# Design review: an antibody Fv against an antitoxin

Target, the antitoxin: MSSNLPLAVDIADTVARAKEKHSPVDVHAKAKELHEAYPDADATHSDIAEVLLDETKDAGVQEGDGRPGRK

Starting Fv: VH: EVQLVQSGPEVKKPGASIKVSCRASGYTFTSGDITWVRQAPGQGLEWMGWIVPDSGRTNSAQKFQGRVTMTTDTSTSTAYMEVRSLRSDDTAVYYCARLSIQLPGSEGKDYWGQGTLVTVSS VL: DIVMTQSPLSLPVTLGQPASISCRSSRGVFGTLGLRLLNWFQQRPGQSPRRLIHNASKRDSGVPDRFSGSGSRTDFTLKISRVEAEDVGVYYCMQLVQGIYTFGQGTKVEIK

Structure prediction before any mutation:
Amino acid sequence: MSSNLPLAVDIADTVARAKEKHSPVDVHAKAKELHEAYPDADATHSDIAEVLLDETKDAGVQEGDGRPGRK
Amino acid sequence: EVQLVQSGPEVKKPGASIKVSCRASGYTFTSGDITWVRQAPGQGLEWMGWIVPDSGRTNSAQKFQGRVTMTTDTSTSTAYMEVRSLRSDDTAVYYCARLSIQLPGSEGKDYWGQGTLVTVSS
Amino acid sequence: DIVMTQSPLSLPVTLGQPASISCRSSRGVFGTLGLRLLNWFQQRPGQSPRRLIHNASKRDSGVPDRFSGSGSRTDFTLKISRVEAEDVGVYYCMQLVQGIYTFGQGTKVEIK
Repeated sequence: MSSNLPLAVDIADTVARAKEKHSPVDVHAKAKELHEAYPDADATHSDIAEVLLDETKDAGVQEGDGRPGRK
Repeated sequence: EVQLVQSGPEVKKPGASIKVSCRASGYTFTSGDITWVRQAPGQGLEWMGWIVPDSGRTNSAQKFQGRVTMTTDTSTSTAYMEVRSLRSDDTAVYYCARLSIQLPGSEGKDYWGQGTLVTVSS
Repeated sequence: DIVMTQSPLSLPVTLGQPASISCRSSRGVFGTLGLRLLNWFQQRPGQSPRRLIHNASKRDSGVPDRFSGSGSRTDFTLKISRVEAEDVGVYYCMQLVQGIYTFGQGTKVEIK
């Protein structure tokens, strides 16, 4: 039941770093990590994953854990 | 109904400090962050910082770092913003606001205090 | 640092006519949904600001549908389809990027 502001900042930082490094984002793994880091936020794991996916697509960052043929 | 009620106007001399209060009612104080924004006479809006009431996490604009302190008292549902070492160009109306963030965003609603005029003059 | 640049800074309009305000971010903001947090605010004369639009295009609760927002990355637009007398005031864009809110300079809308 706390503010979503820190969560929003950390999501944005995740994508920005991945873009700078030219590395993919494992959206589901990262969403789980962020959801666990902010247990009092009013966002679900699914909400976070959806936002991460949208942010990675818009930034031109690949989805995935970097392994070929996975998802 | 949600309300943010700020402390009244103040006149200060350069070098003094000011602590503006923002009392919230009508919602769970720890459910949202408090953002501080100021507006010099005839000028635009300027972000000062935000605070998350339950954790105390803050961030502030670089120009204010070192002389702005934001705090909350959750037992009274009140946010505070203090500016130290006041200068004449700190003369402004200071606002507190609850800017809810939705993930995914859709039906947010903001709430603003009435503003606190702080005049810094010698 | 991010600079939000609004155009025009002064916008005289005729009642019932459309109005359009532009906002450009200097820093190339990634993502357009959820977390871009591109907001539009209205400040009527003598009043506190209120948010009209969040997430670039989503109207806040209670905001009339004559207000609409659009845009992506660096270029955003607020439109008022038919200006009413109560729409007089100053309009600001604002964006949250990496924990920092930045306002545009404001666009003063007035009836001519």

The site combines the target's N-terminal segment with an acidic helical surface. At the start, heavy Asp33, heavy Trp50, heavy Ile101 and light Leu96 surround target Leu5, while heavy Val52 and heavy Arg57 rest on target Pro6. CDR-H3 reaches target Asp47, and CDR-L1 hydrogen-bonds to target Asp58.

Binder residues are labelled heavy or light throughout, and residues without a chain label belong to the target. Numbering is sequential along each chain. All structures and binding effects are model predictions, so experiments might show something different. Each mutant is compared with the reference, the best design so far.

## 1. Heavy D54V / light G34S

This mutant comes out behind in the prediction. Heavy Asp54 in CDR-H2 sits near Asp40, so valine might have relieved a repulsion, while light Gly34 in CDR-L1 has no stable contact. The mutant cannot be placed reliably on the target, leaving the loss unexplained.

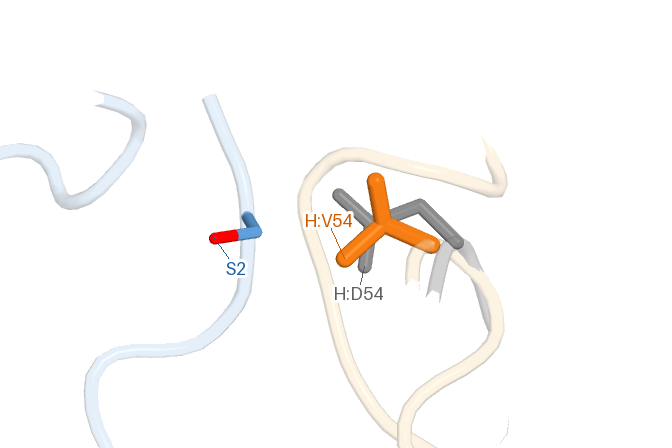
Heavy D54V near target Ser2, overlaid on the reference pose, with the old side chain gray, the new one orange and the target blue. Only one of the repeated predictions is pictured each time, with dashes for its possible hydrogen bonds; the text counts only contacts that most of the models share.

## 2. Heavy L103A / light T32S

Predicted affinity decreases sharply. Heavy Leu103 in CDR-H3 lies against Asn4 and Leu7, and light Thr32 in CDR-L1 makes a backbone hydrogen bond to Asp58. Alanine plausibly gives up useful nonpolar surface, but the mutant's pose is uncertain and either substitution could be responsible.

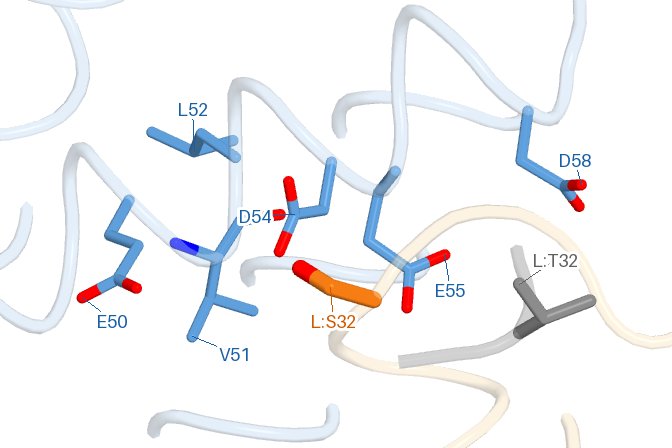
Light T32S overlaid on the reference pose, near target Val51, Asp54, Glu55 and Asp58.

## 3. Heavy G32S / heavy R57Y

The pair is expected to hurt badly. Heavy Gly32 in CDR-H1 only grazes Ser3, whereas heavy Arg57 in CDR-H2 contacts Pro6 and hydrogen-bonds to Tyr38. Removing a positive charge may be costly against an acidic target, though no dependable pose emerges to support this.

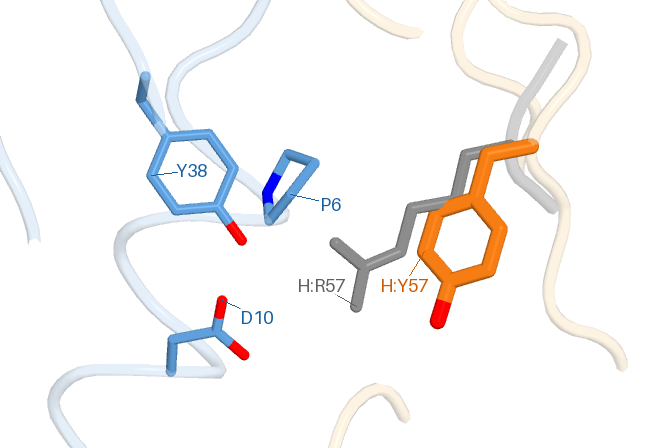
Heavy R57Y overlaid on the reference pose, with target Pro6, Asp10 and Tyr38.

## 4. Heavy P53I / heavy P104F

The modelled interface improves greatly, and both substitutions enter the reference. Heavy Pro104 in CDR-H3 touches only Asp47, but phenylalanine spans Ala43, Asp47 and Val51. Heavy Leu103 also gains Ala8, while heavy Arg57 leaves Pro6.

The ring probably helps by covering nonpolar surface among the acidic side chains. Heavy position 53 in CDR-H2 has no consistent contact before or after, although replacing its proline could contribute through loop shape.

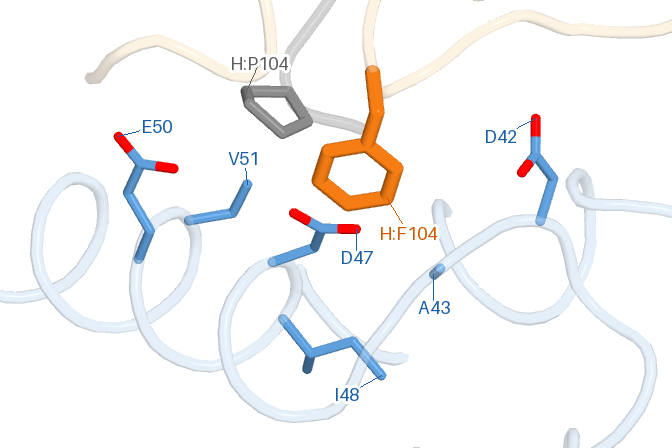
Heavy P104F with target Asp42, Ala43, Asp47 and Val51.

## 5. Heavy R57H / heavy F104S

This mutant falls far behind in the prediction. In the new reference, heavy Arg57 forms a salt bridge with Asp10, which the shorter, mostly neutral histidine does not replace. Serine gives up the ring's packing and merely brushes Asp47. Light Arg36 gains a salt bridge with Asp54, but CDR-L1 loses contacts with Val51, Glu55 and Asp58, so the damage appears to involve both chains.

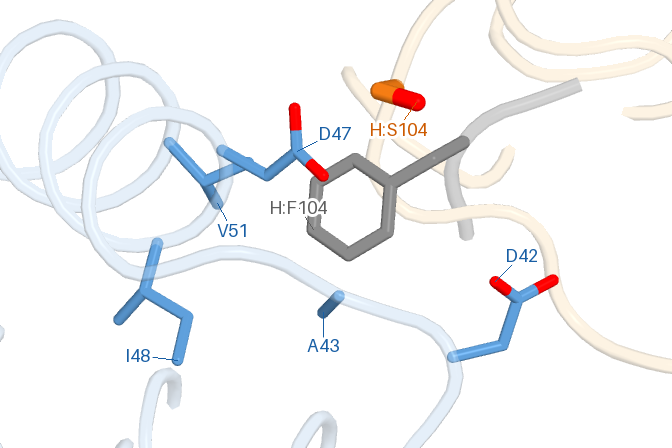
Heavy F104S with target Ala43, Asp47 and Val51.

## 6. Heavy S31Q / heavy R57K

These substitutions are predicted to be harmful together. Heavy Ser31 in CDR-H1 hydrogen-bonds to the backbones of Met1 and Ser3, whereas glutamine only skims that terminus. Lysine keeps the charge of heavy Arg57 but loses the Asp10 salt bridge, suggesting that arginine's reach and geometry matter. A new hydrogen bond from heavy Arg98 to the Met1 backbone does not compensate.

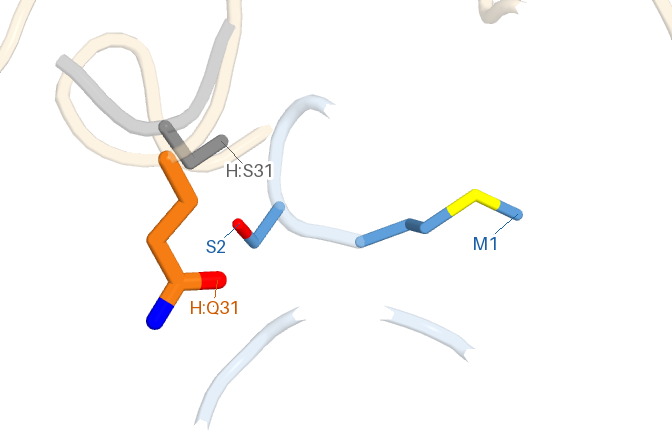
Heavy S31Q beside target Met1 and Ser2.

## 7. Heavy S31G / light G31R

Predicted affinity increases, and this mutant becomes the reference. Light Gly31 in CDR-L1 offers only a backbone hydrogen bond to Asp58. Arginine forms a salt bridge with Asp54 and a backbone hydrogen bond to Glu55. Beside it, light Phe30 gains packing against Ala12, Val15 and Glu55, while light Leu33 stops packing against Glu55.

Heavy Gly31 surrenders serine's hydrogen bonds to the N-terminus. Charge pairing and a better seated CDR-L1 therefore seem the likelier source of the gain, though neither substitution is tested alone.

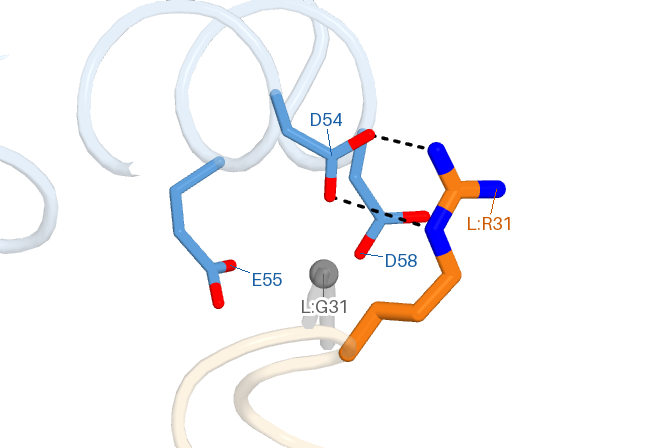
Light G31R with target Asp54, Glu55 and Asp58.

## 8. Heavy V52S / light R31N

The mutant comes out far behind in the prediction. Serine replaces the nonpolar CDR-H2 side chain that rests on Pro6, and asparagine removes the charge that pairs with Asp54. Both losses are plausible causes, but the new pose is too uncertain to say what either replacement touches.

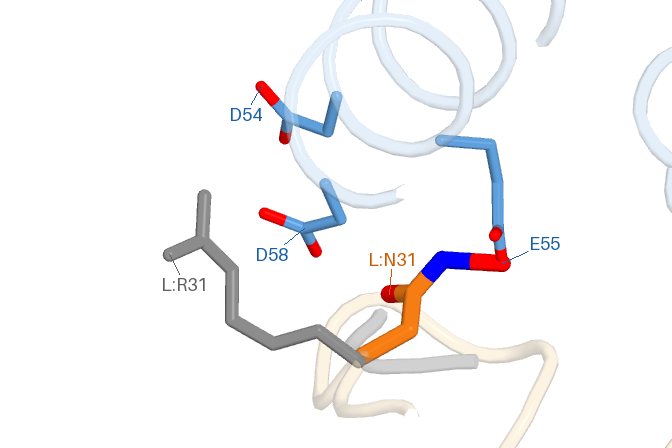
Light R31N with target Asp54, Glu55 and Asp58.

## 9. Heavy W50Y / heavy I101H

The modelled interface deteriorates severely. Tyrosine in CDR-H2 and histidine in CDR-H3 both retain contact with Leu5, but histidine loses isoleucine's packing and backbone hydrogen bond with Asn4. Heavy Leu103 and heavy Phe104 also lose their backbone bonds to Asp42. A flat, polar ring in place of a branched aliphatic side chain may unsettle the loop.

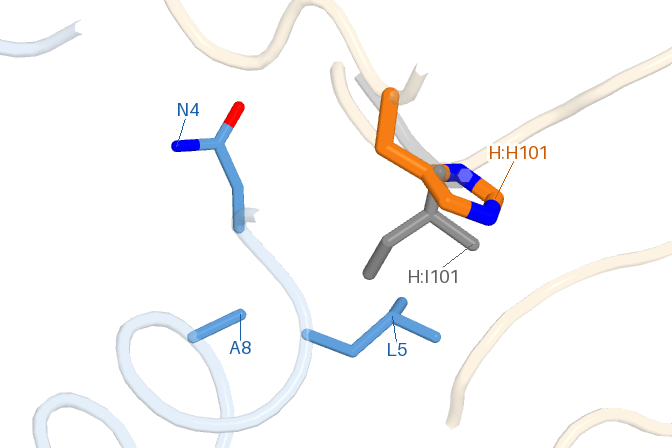
Heavy I101H with target Asn4, Leu5 and Ala8.

## 10. Heavy F104R / light L96G

This pair is predicted to be very harmful. Arginine forms a salt bridge with Asp47 but gives up phenylalanine's broad contact with Asp42, Ala43, Asp47 and Val51. Glycine removes the CDR-L3 contact with Leu5. The pose shifts, and heavy Ile101 leaves Asn4 and Leu5. An added charge pair seems a poor exchange for this much packing.

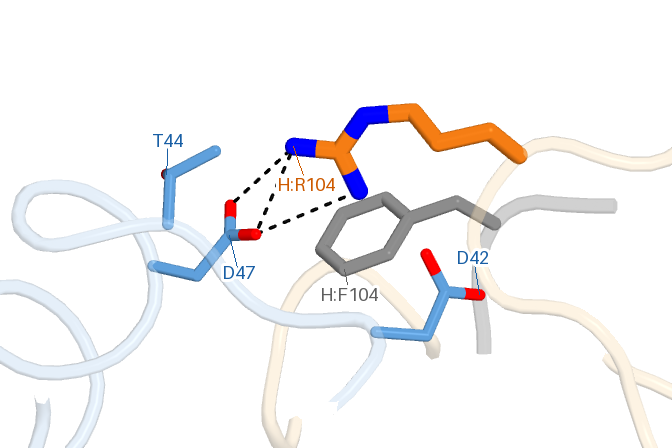
Heavy F104R near target Asp42, Thr44 and Asp47, with the reference overlaid on the new pose.

## 11. Heavy F104Y / light G99R

Predicted affinity decreases steeply. Tyrosine keeps Ala43 and Asp47 but loses Asp42 and Val51, perhaps because its hydroxyl is hard to accommodate there. In CDR-L3, light Gly99 scarcely reaches Val9, while arginine packs against it and pairs with Asp13. Heavy Arg57 also pairs with Asp13 but loses Tyr38, and heavy Leu103 loses Ala8 and Asp42. The new salt bridges apparently cannot offset these losses.

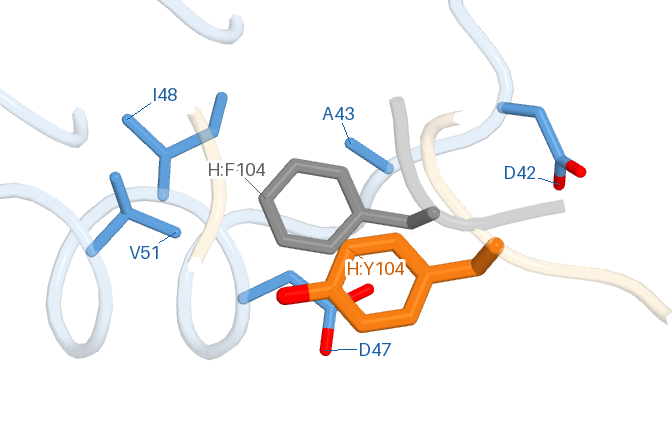
Heavy F104Y with target Asp42, Ala43, Asp47 and Val51.

## 12. Heavy R57A / light L33I

Together these are expected to hurt considerably. Alanine cannot make arginine's bonds to Asp10 and Tyr38. Light Leu33 in CDR-L1 nestles among Ile11, Ala12 and Val51, whereas isoleucine, in a shifted pose, only grazes Asp47, Val51 and Asp54. Light Phe30 loses Ala12 and Val15 too. Branching nearer the backbone may fit poorly here, but that effect cannot be separated from the missing arginine.

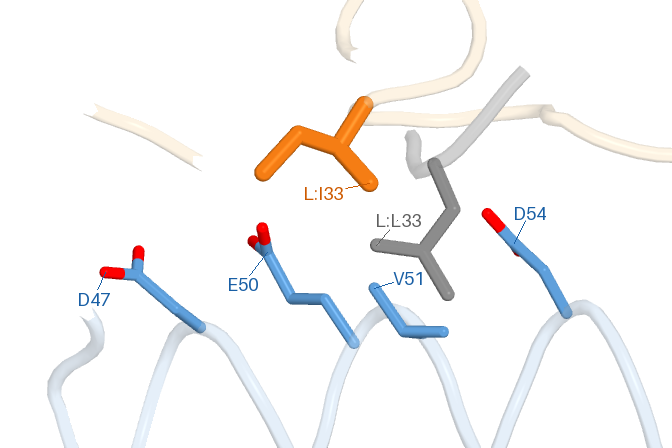
Light L33I near target Asp47, Val51 and Asp54, with the reference overlaid on the new pose.

## 13. Heavy G31R / heavy G105D

The pair is predicted to be harmless but no better, so the reference stays. Arginine turns a faint N-terminal contact into a salt bridge with Asp40. Aspartate in CDR-H3 loses glycine's backbone bond to Asp42, and heavy Ile101 loses Asn4 and Leu5. Gains and losses may cancel, which suggests that those contacts are not indispensable.

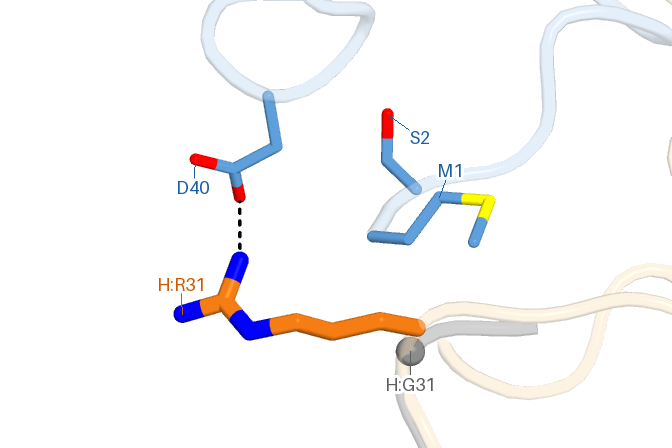
Heavy G31R with target Met1, Ser2 and Asp40.

## 14. Heavy I101H / heavy G105H

Here the modelled interface deteriorates greatly. Heavy His101 keeps only a slight contact with Asn4 and none with Leu5. Heavy His105 leans on Asp42 in place of glycine's hydrogen bond, and heavy Leu103 and heavy Phe104 lose their backbone bonds to that residue too. The resemblance to mutant 9 casts suspicion on heavy I101H, although both mutants carry a second substitution.

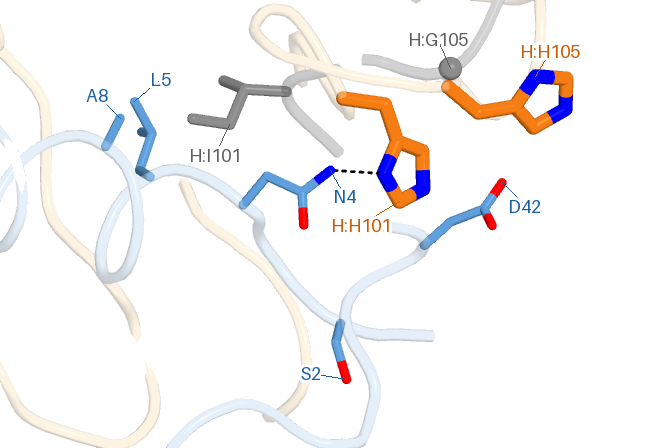
Heavy I101H / heavy G105H with target Asn4, Leu5, Ala8 and Asp42.

## 15. Light F30V / light L33R

The prediction puts this mutant far behind. Valine loses phenylalanine's packing against Ala12, Val15 and Glu55 and just brushes Asp54. Arginine abandons leucine's place among Ile11, Ala12 and Val51 for salt bridges with Asp47 and Glu50, and the pose moves. As in mutant 10, charge pairing appears unable to replace nonpolar contact.

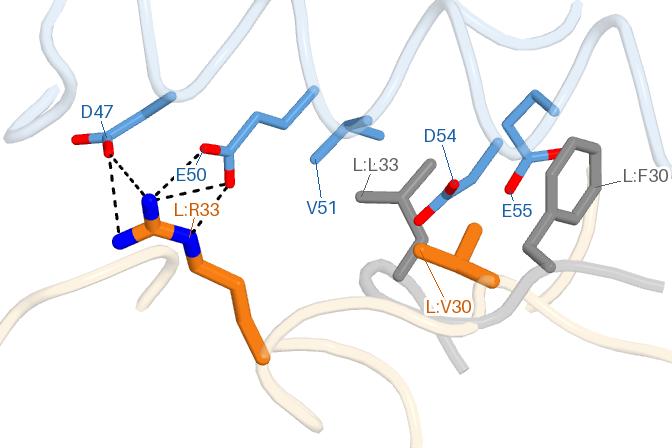
Light F30V / light L33R near target Asp47, Glu50, Val51 and Asp54, with the reference overlaid on the new pose.

## 16. Heavy G32N / light R36Y

A large decrease in predicted affinity follows. Heavy position 32 hardly touches Ser3 before or after, and tyrosine in CDR-L1 loses only a marginal contact with Val51. These direct contacts do not explain the drop. The effect may be indirect, since heavy Arg57 loses Tyr38, and heavy Leu103 and heavy Phe104 lose their bonds to Asp42.

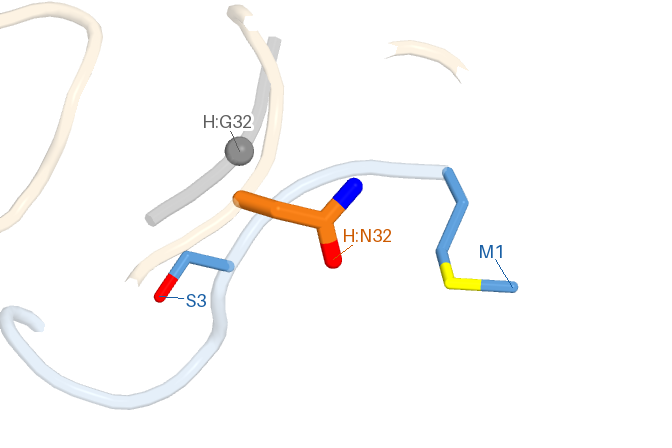
Heavy G32N beside target Met1 and Ser3.

## 17. Light T32L / light Y101I

Predicted affinity is essentially unchanged, and the reference is kept. Leucine preserves threonine's Val51 contact and backbone bond to Glu55, while trading a hydrogen bond to Asp54 for packing. Isoleucine in CDR-L3 gives up only a glancing contact with Leu5. CDR-H3 rearranges its bonds around Ser3 and Asn4, and heavy Leu103 loses Asp42, at no evident net cost.

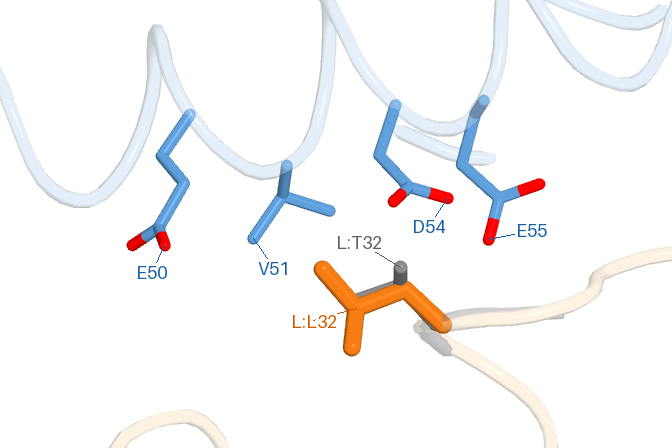
Light T32L with target Val51, Asp54 and Glu55.

## 18. Heavy G31W / heavy I101Y

This combination is expected to hurt severely. Tryptophan gains a backbone hydrogen bond with Ser3, but tyrosine loses isoleucine's hold on Asn4 and Leu5 and only skims Asn4 and Ala8. Heavy Leu103 and heavy Phe104 again lose Asp42, consistent with a ring at heavy position 101 displacing CDR-H3.

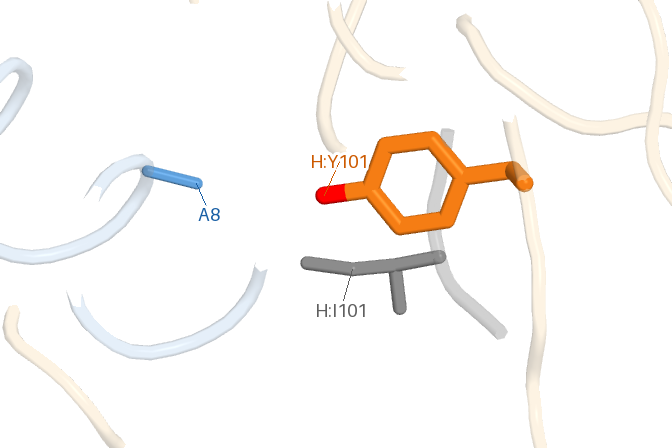
Heavy I101Y near target Ala8, with the reference overlaid on the new pose.

## The best design and what the target wants

Mutant 7 is the best design, carrying heavy S31G / heavy P53I / heavy P104F / light G31R. It comes out far ahead of the start in the prediction, with a confidently modelled interface.

Final Fv: VH: EVQLVQSGPEVKKPGASIKVSCRASGYTFTGGDITWVRQAPGQGLEWMGWIVIDSGRTNSAQKFQGRVTMTTDTSTSTAYMEVRSLRSDDTAVYYCARLSIQLFGSEGKDYWGQGTLVTVSS VL: DIVMTQSPLSLPVTLGQPASISCRSSRGVFRTLGLRLLNWFQQRPGQSPRRLIHNASKRDSGVPDRFSGSGSRTDFTLKISRVEAEDVGVYYCMQLVQGIYTFGQGTKVEIK

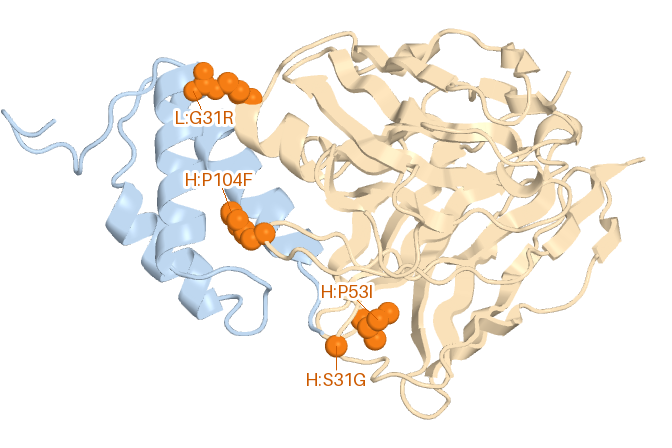
The whole final complex, with the target pale blue, the binder pale orange and side chains that differ from the start as orange spheres.

The predictions favor nonpolar packing at the core of this acidic site. Heavy Phe104 covers Ala43, Asp47 and Val51, light Leu33 fits among Ile11, Ala12 and Val51, and light Phe30 covers Ala12 and Val15. Near the N-terminus, heavy Trp50, heavy Ile101 and light Leu96 enclose Leu5, with aliphatic heavy Val52 on Pro6 and heavy Leu103 on Leu7 and Ala8.

Around that core, they favor arginines that reach carboxylates without displacing packing: heavy Arg57 to Asp10, light Arg31 to Asp54 and light Arg73 to Asp58. They also favor a CDR-H3 backbone positioned to hydrogen-bond with Asp42. Heavy positions 31 and 105 and light positions 32 and 101 tolerate some variation.

They disfavor shrinking the core side chains or exchanging them for charges, placing a ring at heavy position 101, and replacing heavy Arg57 or heavy Gly32. Even the conservative heavy F104Y and light L33I appear in mutants with large predicted losses. Because every mutant pairs two substitutions, these preferences for individual positions remain inferences.